# Side-chain swaps in a minibinder against 4-hydroxybenzoyl-CoA thioesterase

The target is 4-hydroxybenzoyl-CoA thioesterase from Pseudomonadota: MSDINDINPAPASAADARSEERRVRSSTQATQQPSERATKPPRGTSIEWVVPFHDLDPMDICWHGNYVRYFEHARTALLQLIDYDYPQMRDSGYAWPVIELNIRYAKPLVYQQRIGICAEIVEWENRLKIRYEIRDAATGTRLTRGYTVQVAVDMQSREMCFLSPPILFEKLGEPLPC

The starting minibinder has 74 residues: MPRPLRELLEKARAEPNPNEPLKVPYEMLETVSAADAREFLEAVRAARFANKILKREFLRGAKNYLEVAERREQ

Folding the sequences together gives this model.
Amino acid sequence: MSDINDINPAPASAADARSEERRVRSSTQATQQPSERATKPPRGTSIEWVVPFHDLDPMDICWHGNYVRYFEHARTALLQLIDYDYPQMRDSGYAWPVIELNIRYAKPLVYQQRIGICAEIVEWENRLKIRYEIRDAATGTRLTRGYTVQVAVDMQSREMCFLSPPILFEKLGEPLPC
Amino acid sequence: MPRPLRELLEKARAEPNPNEPLKVPYEMLETVSAADAREFLEAVRAARFANKILKREFLRGAKNYLEVAERREQ
Repeated sequence: MSDINDINPAPASAADARSEERRVRSSTQATQQPSERATKPPRGTSIEWVVPFHDLDPMDICWHGNYVRYFEHARTALLQLIDYDYPQMRDSGYAWPVIELNIRYAKPLVYQQRIGICAEIVEWENRLKIRYEIRDAATGTRLTRGYTVQVAVDMQSREMCFLSPPILFEKLGEPLPC
Repeated sequence: MPRPLRELLEKARAEPNPNEPLKVPYEMLETVSAADAREFLEAVRAARFANKILKREFLRGAKNYLEVAERREQ
């Protein structure tokens, strides 16, 4: 069981939430002999979260704006696994503002619902696109999906990199385009 | 096509290093029209690049920004 709770901001372990071990998904892997798959950084991760009372709206369901925060929790966990969380991004000289957000709400979230929030990097060559999915932790039912897009901005010049800087490829274990 | 995009393409065409990020003023993302982004994509398609790999990445990037501009205008 791979339950990485060291960066999870939710107090799920203090509540009655259950930790669940998850395999980190690999975006590419050998099909027959996967003996060396542990050497590549993960491309996705999942965290657990319990919907708190203060995230509800007057209709007693999770207010739609809180989903952005939930995506960020999963994104932070993923970026920490590849050692490129916001402090490392800043130290590399790049800001990575979100320039696009998409959320598709299929089913509402309710008080004390235990959810899994998955984040997966799906594009990196000229932008950082992360896909998200929220599922009920007990049933596996998909509740929400969406994505964010971030671009690298040089912090000194304040100009946008039209192609992602090499540091992102390095952190993902991907070859530079060459 | 706006001057920053023209200048970006001219730099990119001459760039031998396929790993150079090539930079454009940030506000360009907020102001480029879908028509200008489409013109840029076509200019990238038509141009000869010193490095073919950089051209491939520029085409991908140009398509992404056209997609963004089209969504903004819907």

Below, residues numbered up to 74 are the binder's, and higher numbers are the target's. A binder loop, Pro21 to Val24, forms backbone hydrogen bonds with the target's Met160, Phe162 and Leu163, while Leu8, Phe40, Phe58 and Tyr65 gather around Phe162. The binder's third helix runs from the target's Pro177 and Cys178 past Glu125, Asn126 and Arg127 to Glu100.

All structures and outcomes here come from computation, not measurement. Each candidate is made from, and compared with, the best design so far, called the incumbent.

Candidate 1. Asn19Tyr, Lys23Glu and Gly61Val together are expected to reduce affinity greatly. In the incumbent, Asn19 rests against Leu176, Lys23 forms a salt bridge with Asp154, and Gly61 grazes Asn126 and Phe162. The candidate has no reliable modelled placement. Repulsion between Glu23 and Asp154 is a plausible cause, but the swaps cannot be separated. The starting design stays.

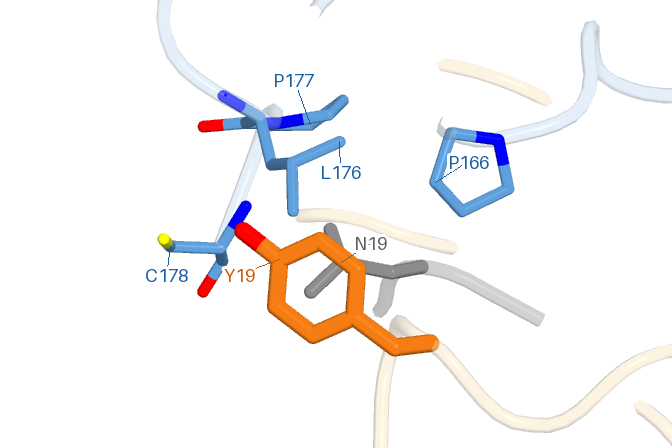
Asn19Tyr on the incumbent's pose near target Leu176, Pro177 and Cys178, with the old side chain gray, the new one orange and target residues blue. Only one of the repeated predictions is pictured each time, with dashes for its possible hydrogen bonds; a bond that most other predictions lack is treated as absent in the text.

Candidate 2. Tyr26Arg, Ile53Glu and Arg60Ser are expected to enhance affinity greatly. Loop residue 26 keeps its contact with Val153. In the third helix, residue 53 holds Pro177 but leaves Cys178, and Ser60 hydrogen-bonds to Asn126 where arginine lay against Glu125 and Asn126. Elsewhere, Arg56 gains a salt bridge to Glu125, Asn64 hydrogen-bonds to Arg127, and Pro21 reaches Pro166. Better polar pairing may explain the gain, though no single swap can claim it. All three carry forward.

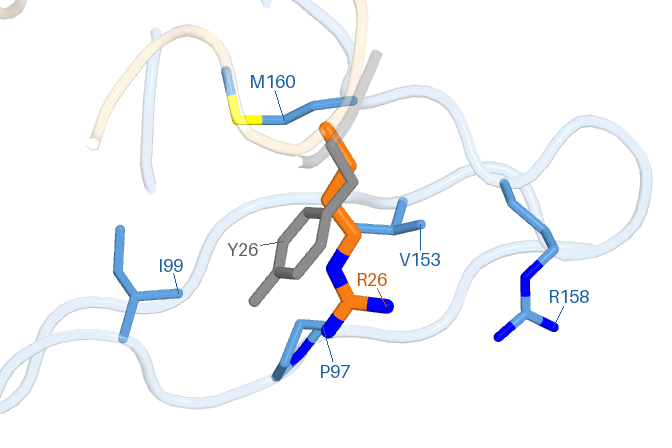
Tyr26Arg beside target Val153, Arg158 and Met160.

Candidate 3. With Lys23Gly, Asn51Glu and Arg56Tyr, a large reduction in affinity is expected. The swaps remove the side chains that pair with Asp154 and Glu125, and put an acid where Asn51 meets Cys178. Losing charge complementarity could be responsible, but the modelled complex is too uncertain to tell. The incumbent stands.

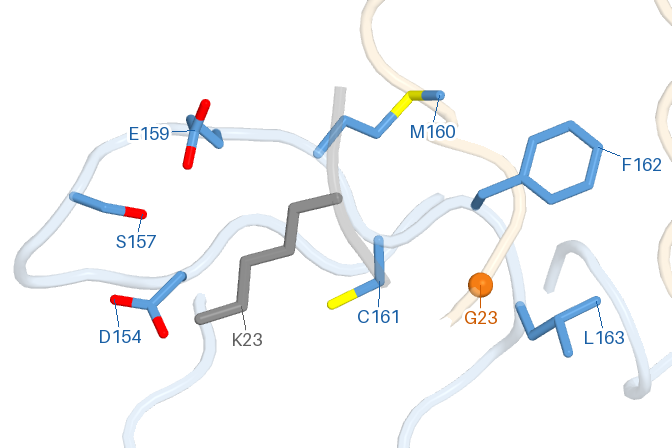
Lys23Gly on the incumbent's pose, near target Asp154, Glu159 and Cys161.

Candidate 4. Tyr65Phe is expected to leave affinity about the same. Either ring extends from the third helix onto Met160 and Phe162, suggesting that the hydroxyl adds little at this nonpolar patch. Asn64 loses its hydrogen bond to Arg127 without evident cost. The swap is not kept.

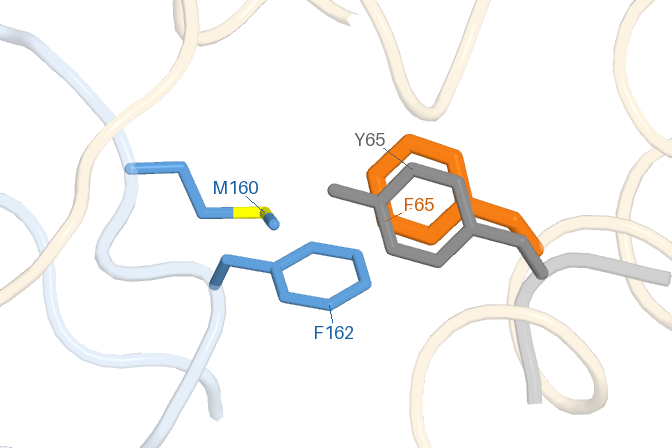
Tyr65Phe beside target Met160 and Phe162.

Candidate 5. Pro18Tyr is expected to enhance affinity. Proline touches only Cys178, whereas tyrosine reaches from the loop to Leu163, Pro166 and Pro177 and hydrogen-bonds to the backbone of Leu163 and Ser164. A ring with a polar tip seems well suited to nonpolar side chains flanking exposed backbone. Meanwhile Pro21 trades Pro166 for Tyr94, Glu53 meets Cys178, and Arg56 loses its salt bridge. This becomes the incumbent.

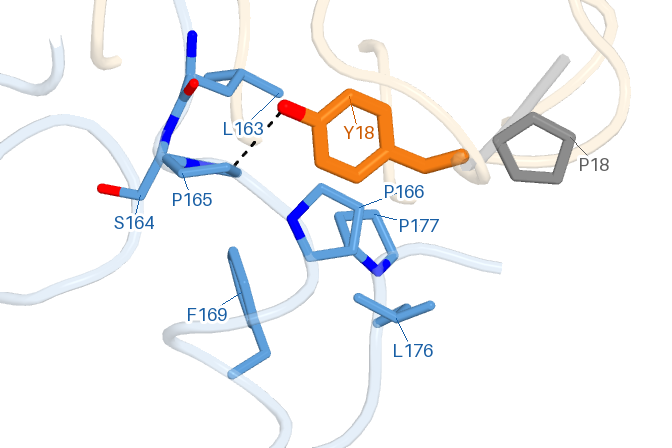
Pro18Tyr among target Leu163, Ser164, Pro166 and Pro177.

Candidate 6. Tyr18Leu is expected to reduce affinity sharply. Leucine gives up tyrosine's packing and hydrogen bonds and merely brushes Cys178, which Asn51 and Glu53 no longer contact. New links from Arg56 to Glu125 and from the Gly61 backbone to Asn126 do not compensate. Hydrophobicity alone appears insufficient here, and Tyr18 stays.

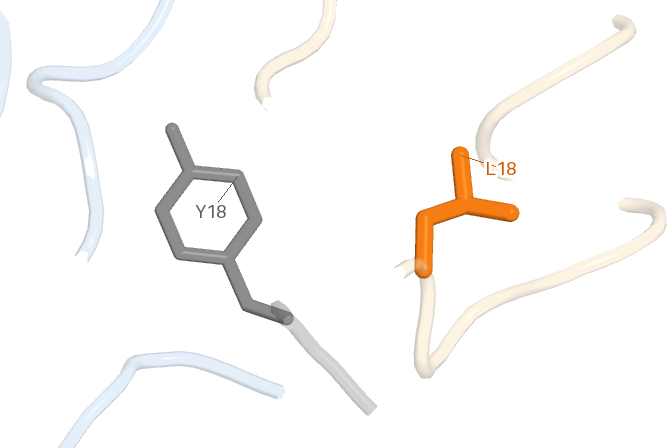
Tyr18Leu, with the incumbent laid onto the candidate's pose.

Candidate 7. For Asn51Val, the expectation is much reduced affinity. In the incumbent, this loop asparagine hydrogen-bonds to the Pro177 backbone and lies against Cys178. Valine's side chain cannot form that bond and finds no lasting contact, so the amide probably helps secure the target's tail. Asn51 is retained.

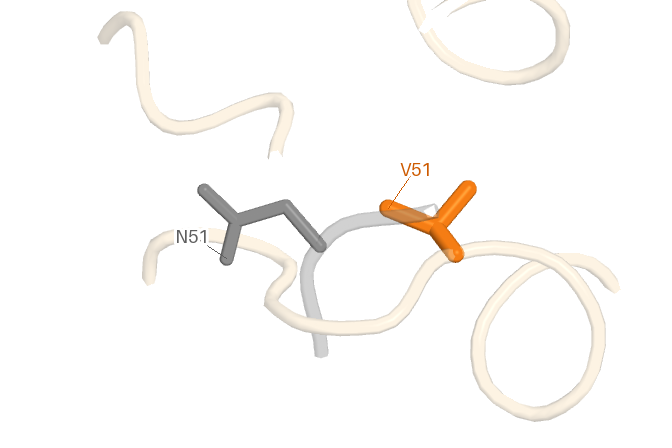
Asn51Val, with the incumbent laid onto the candidate's pose.

Candidate 8. Leu29Ile, Leu54Glu and Tyr65His are expected to reduce affinity greatly. Beforehand, Leu29 and Tyr65 cover Met160, Tyr65 also meets Phe162, and Leu54 skims Leu163 and Pro177. No dependable pose emerges afterward. Added polarity beside these nonpolar residues may be costly, although the reshaped residue 29 could also contribute. None is adopted.

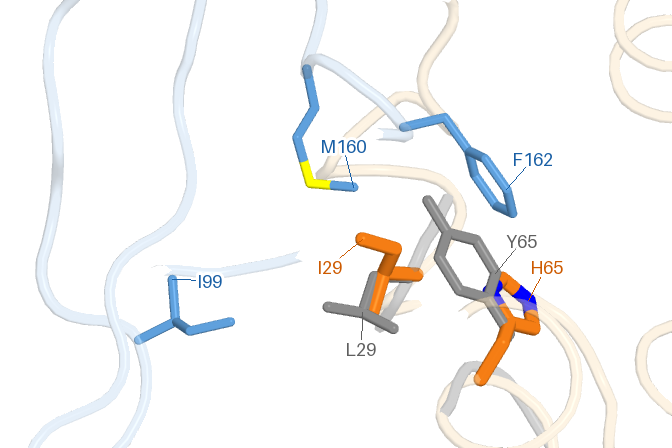
Leu29Ile and Tyr65His on the incumbent's pose, near target Ile99, Met160 and Phe162.

Candidate 9. Combining Glu20Asp, Glu53Ile and Tyr65Leu is expected to reduce affinity steeply. The incumbent's Glu20 hardly reaches Pro166, Glu53 lies on Pro177 and Cys178, and Tyr65 covers Met160 and Phe162. The new contacts are unresolved. Since the starting design docks with Ile53, losing the ring at 65 is a reasonable suspect, though unproven. The incumbent remains.

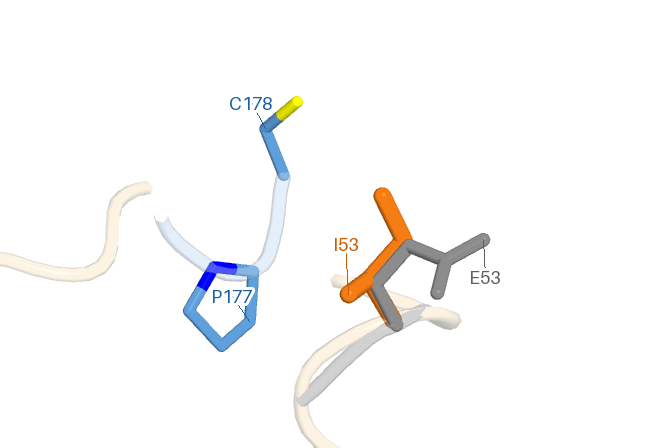
Glu53Ile on the incumbent's pose, beside target Pro177 and Cys178.

Candidate 10. Asn64Trp is expected to enhance affinity. Asparagine contacts only Arg127, to which it hydrogen-bonds. Tryptophan gives up that bond but stays against Arg127 and extends from the third helix to Ile99 and Val151. Burying this nonpolar surface under a broad ring likely outweighs the lost bond. Trp64 carries forward.

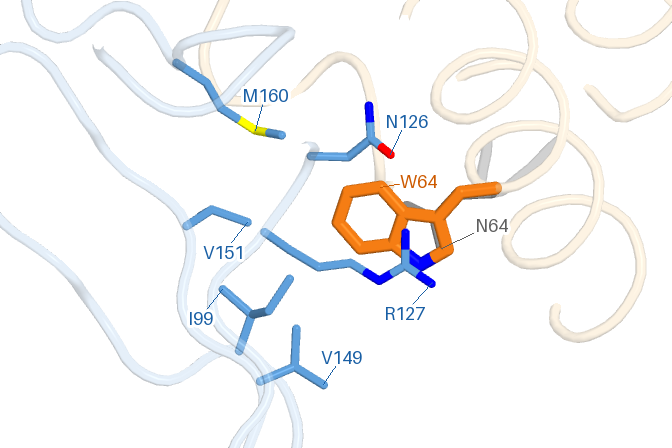
Asn64Trp among target Ile99, Arg127, Val149 and Val151.

Candidate 11. Ser60Leu is expected to reduce affinity severely. Serine's hydrogen bond to Asn126 is unavailable to leucine, and the binder can no longer be placed with confidence. The larger arginine fits here in the starting design, so lost polarity is a likelier cause than size. The swap is dropped.

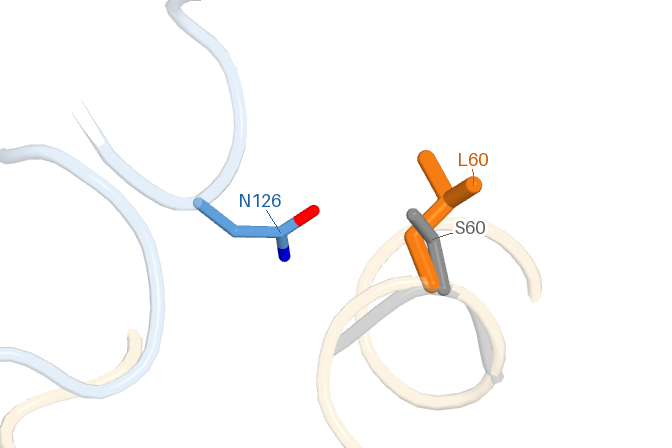
Ser60Leu on the incumbent's pose, beside target Asn126.

Candidate 12. With Leu8Trp, Lys23Asn and Tyr65Ile, greatly reduced affinity is expected. Leu8, in the first helix, and Tyr65 both border Phe162 in the incumbent, while Lys23 pairs with Asp154. The swaps may distort that pocket as well as remove the salt bridge, but there is no trustworthy pose to check. The incumbent holds.

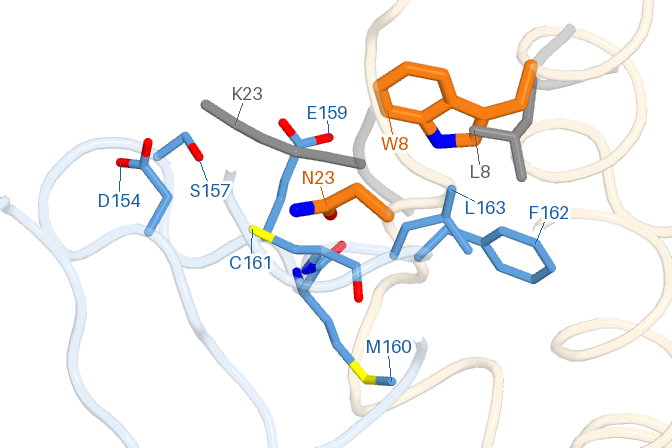
Lys23Asn and Leu8Trp on the incumbent's pose, near target Asp154 and Phe162.

Candidate 13. Glu57Val, Phe58Val and Ser60Arg, all in the third helix, are expected to enhance affinity. Val57 removes a negative charge beside Glu125 while preserving packing on Glu125, Leu163 and Pro177 and a backbone hydrogen bond to Asn126. Arg60 exchanges serine's bond to Asn126 for a salt bridge with Glu125, which Arg56 also joins. Val58 keeps Phe162 but loses Leu163, Lys23 leaves Met160, and Arg71 parts from Glu100. Better charge matching around Glu125 plausibly outweighs these losses, though no swap is tested alone. All three enter the incumbent.

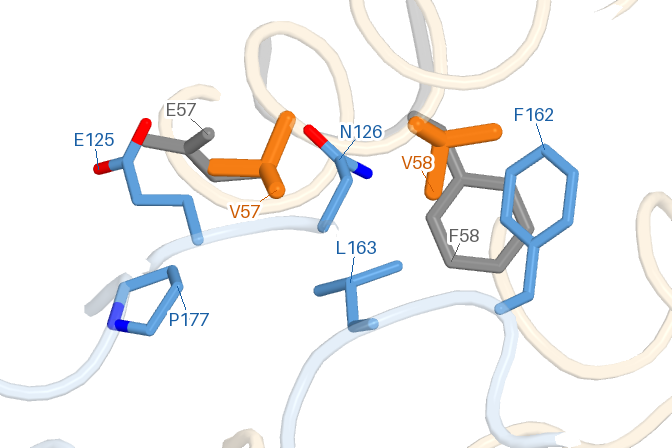
Glu57Val and Phe58Val near target Glu125, Asn126, Phe162 and Leu163.

Candidate 14. Pro21Val, Arg26Trp and Val58Tyr are expected to reduce affinity greatly. Pro21 contacts Tyr94, Cys161, Pro165 and Pro166, of which valine keeps only Cys161. Tyr18 also loses its bond to Leu163, and Glu53 leaves Cys178. In return, Trp26 adds Met160, Tyr58 adds Leu163, and Leu54 forms a backbone bond with Pro177. Loosening the loop around residue 21 may cost more than these additions repay. The candidate is set aside.

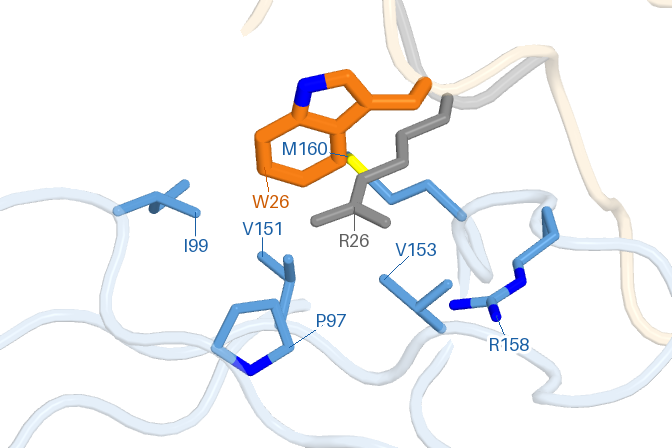
Arg26Trp beside target Val153, Arg158 and Met160.

Candidate 15. Glu53Asp, Gly61Ala and Trp64Tyr are expected to leave affinity essentially unchanged. Asp53 adds a hydrogen bond to the Cys178 backbone, and Ala61 settles against Asn126 and Phe162. Tyr64 keeps Arg127 but trades Ile99, Val149 and Val151 for a hydrogen bond to Glu100. Among other shifts, Arg71 regains Glu100, while Val57 loses its bond to Asn126 and Val58 leaves Phe162. Gains and losses appear to cancel, and the incumbent stays.

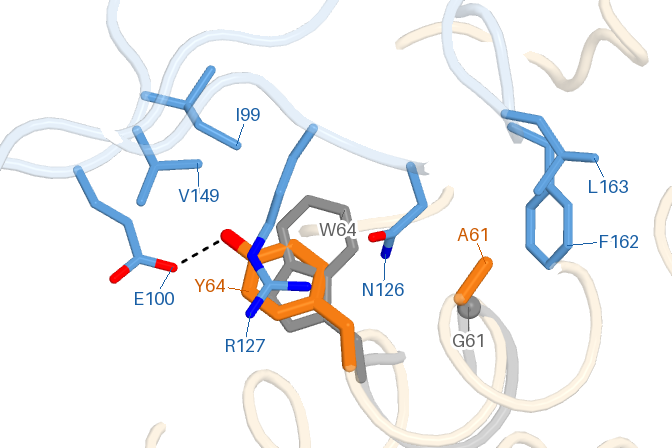
Trp64Tyr and Gly61Ala near target Glu100, Asn126, Arg127 and Phe162.

The best design overall is candidate 13, with predicted affinity far above the start. It carries Pro18Tyr, Tyr26Arg, Ile53Glu, Glu57Val, Phe58Val and Asn64Trp, with residue 60 back at arginine.

Its sequence is: MPRPLRELLEKARAEPNYNEPLKVPREMLETVSAADAREFLEAVRAARFANKELKRVVLRGAKWYLEVAERREQ

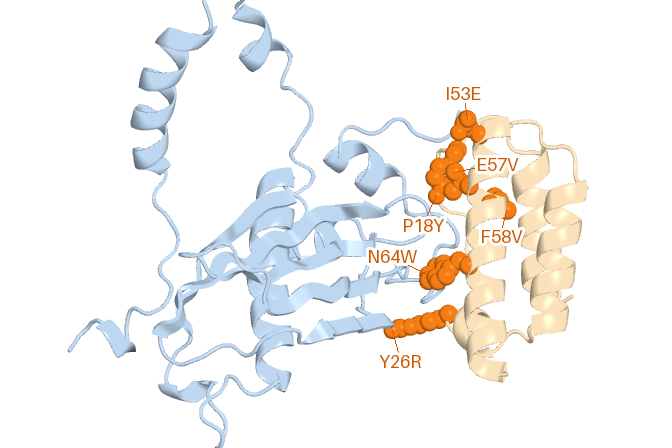
The final complex, with the target pale blue, the binder pale orange and side chains that differ from the start as orange spheres.

The predictions favor a binder whose residues 22 and 24 pair with the target's backbone at Phe162 and Met160, with nonpolar side chains at 8, 29, 40, 58 and 65 covering those two residues. Tyrosine and phenylalanine serve about equally at 65. Around this core, single swaps support tyrosine at 18 for packing and backbone hydrogen bonds, asparagine at 51 for the target's tail, and tryptophan at 64 for the patch at Ile99 and Val151.

Grouped swaps suggest, less firmly, keeping Pro21 and Lys23, and facing Glu125 with a neutral residue at 57 and arginines at 56 and 60. The predictions disfavor replacing the hydrogen-bonding side chains at 18, 51 or 60 with aliphatic ones. Every candidate that removes Lys23 or the six-membered ring at 65 also has much lower predicted affinity, though always alongside other swaps.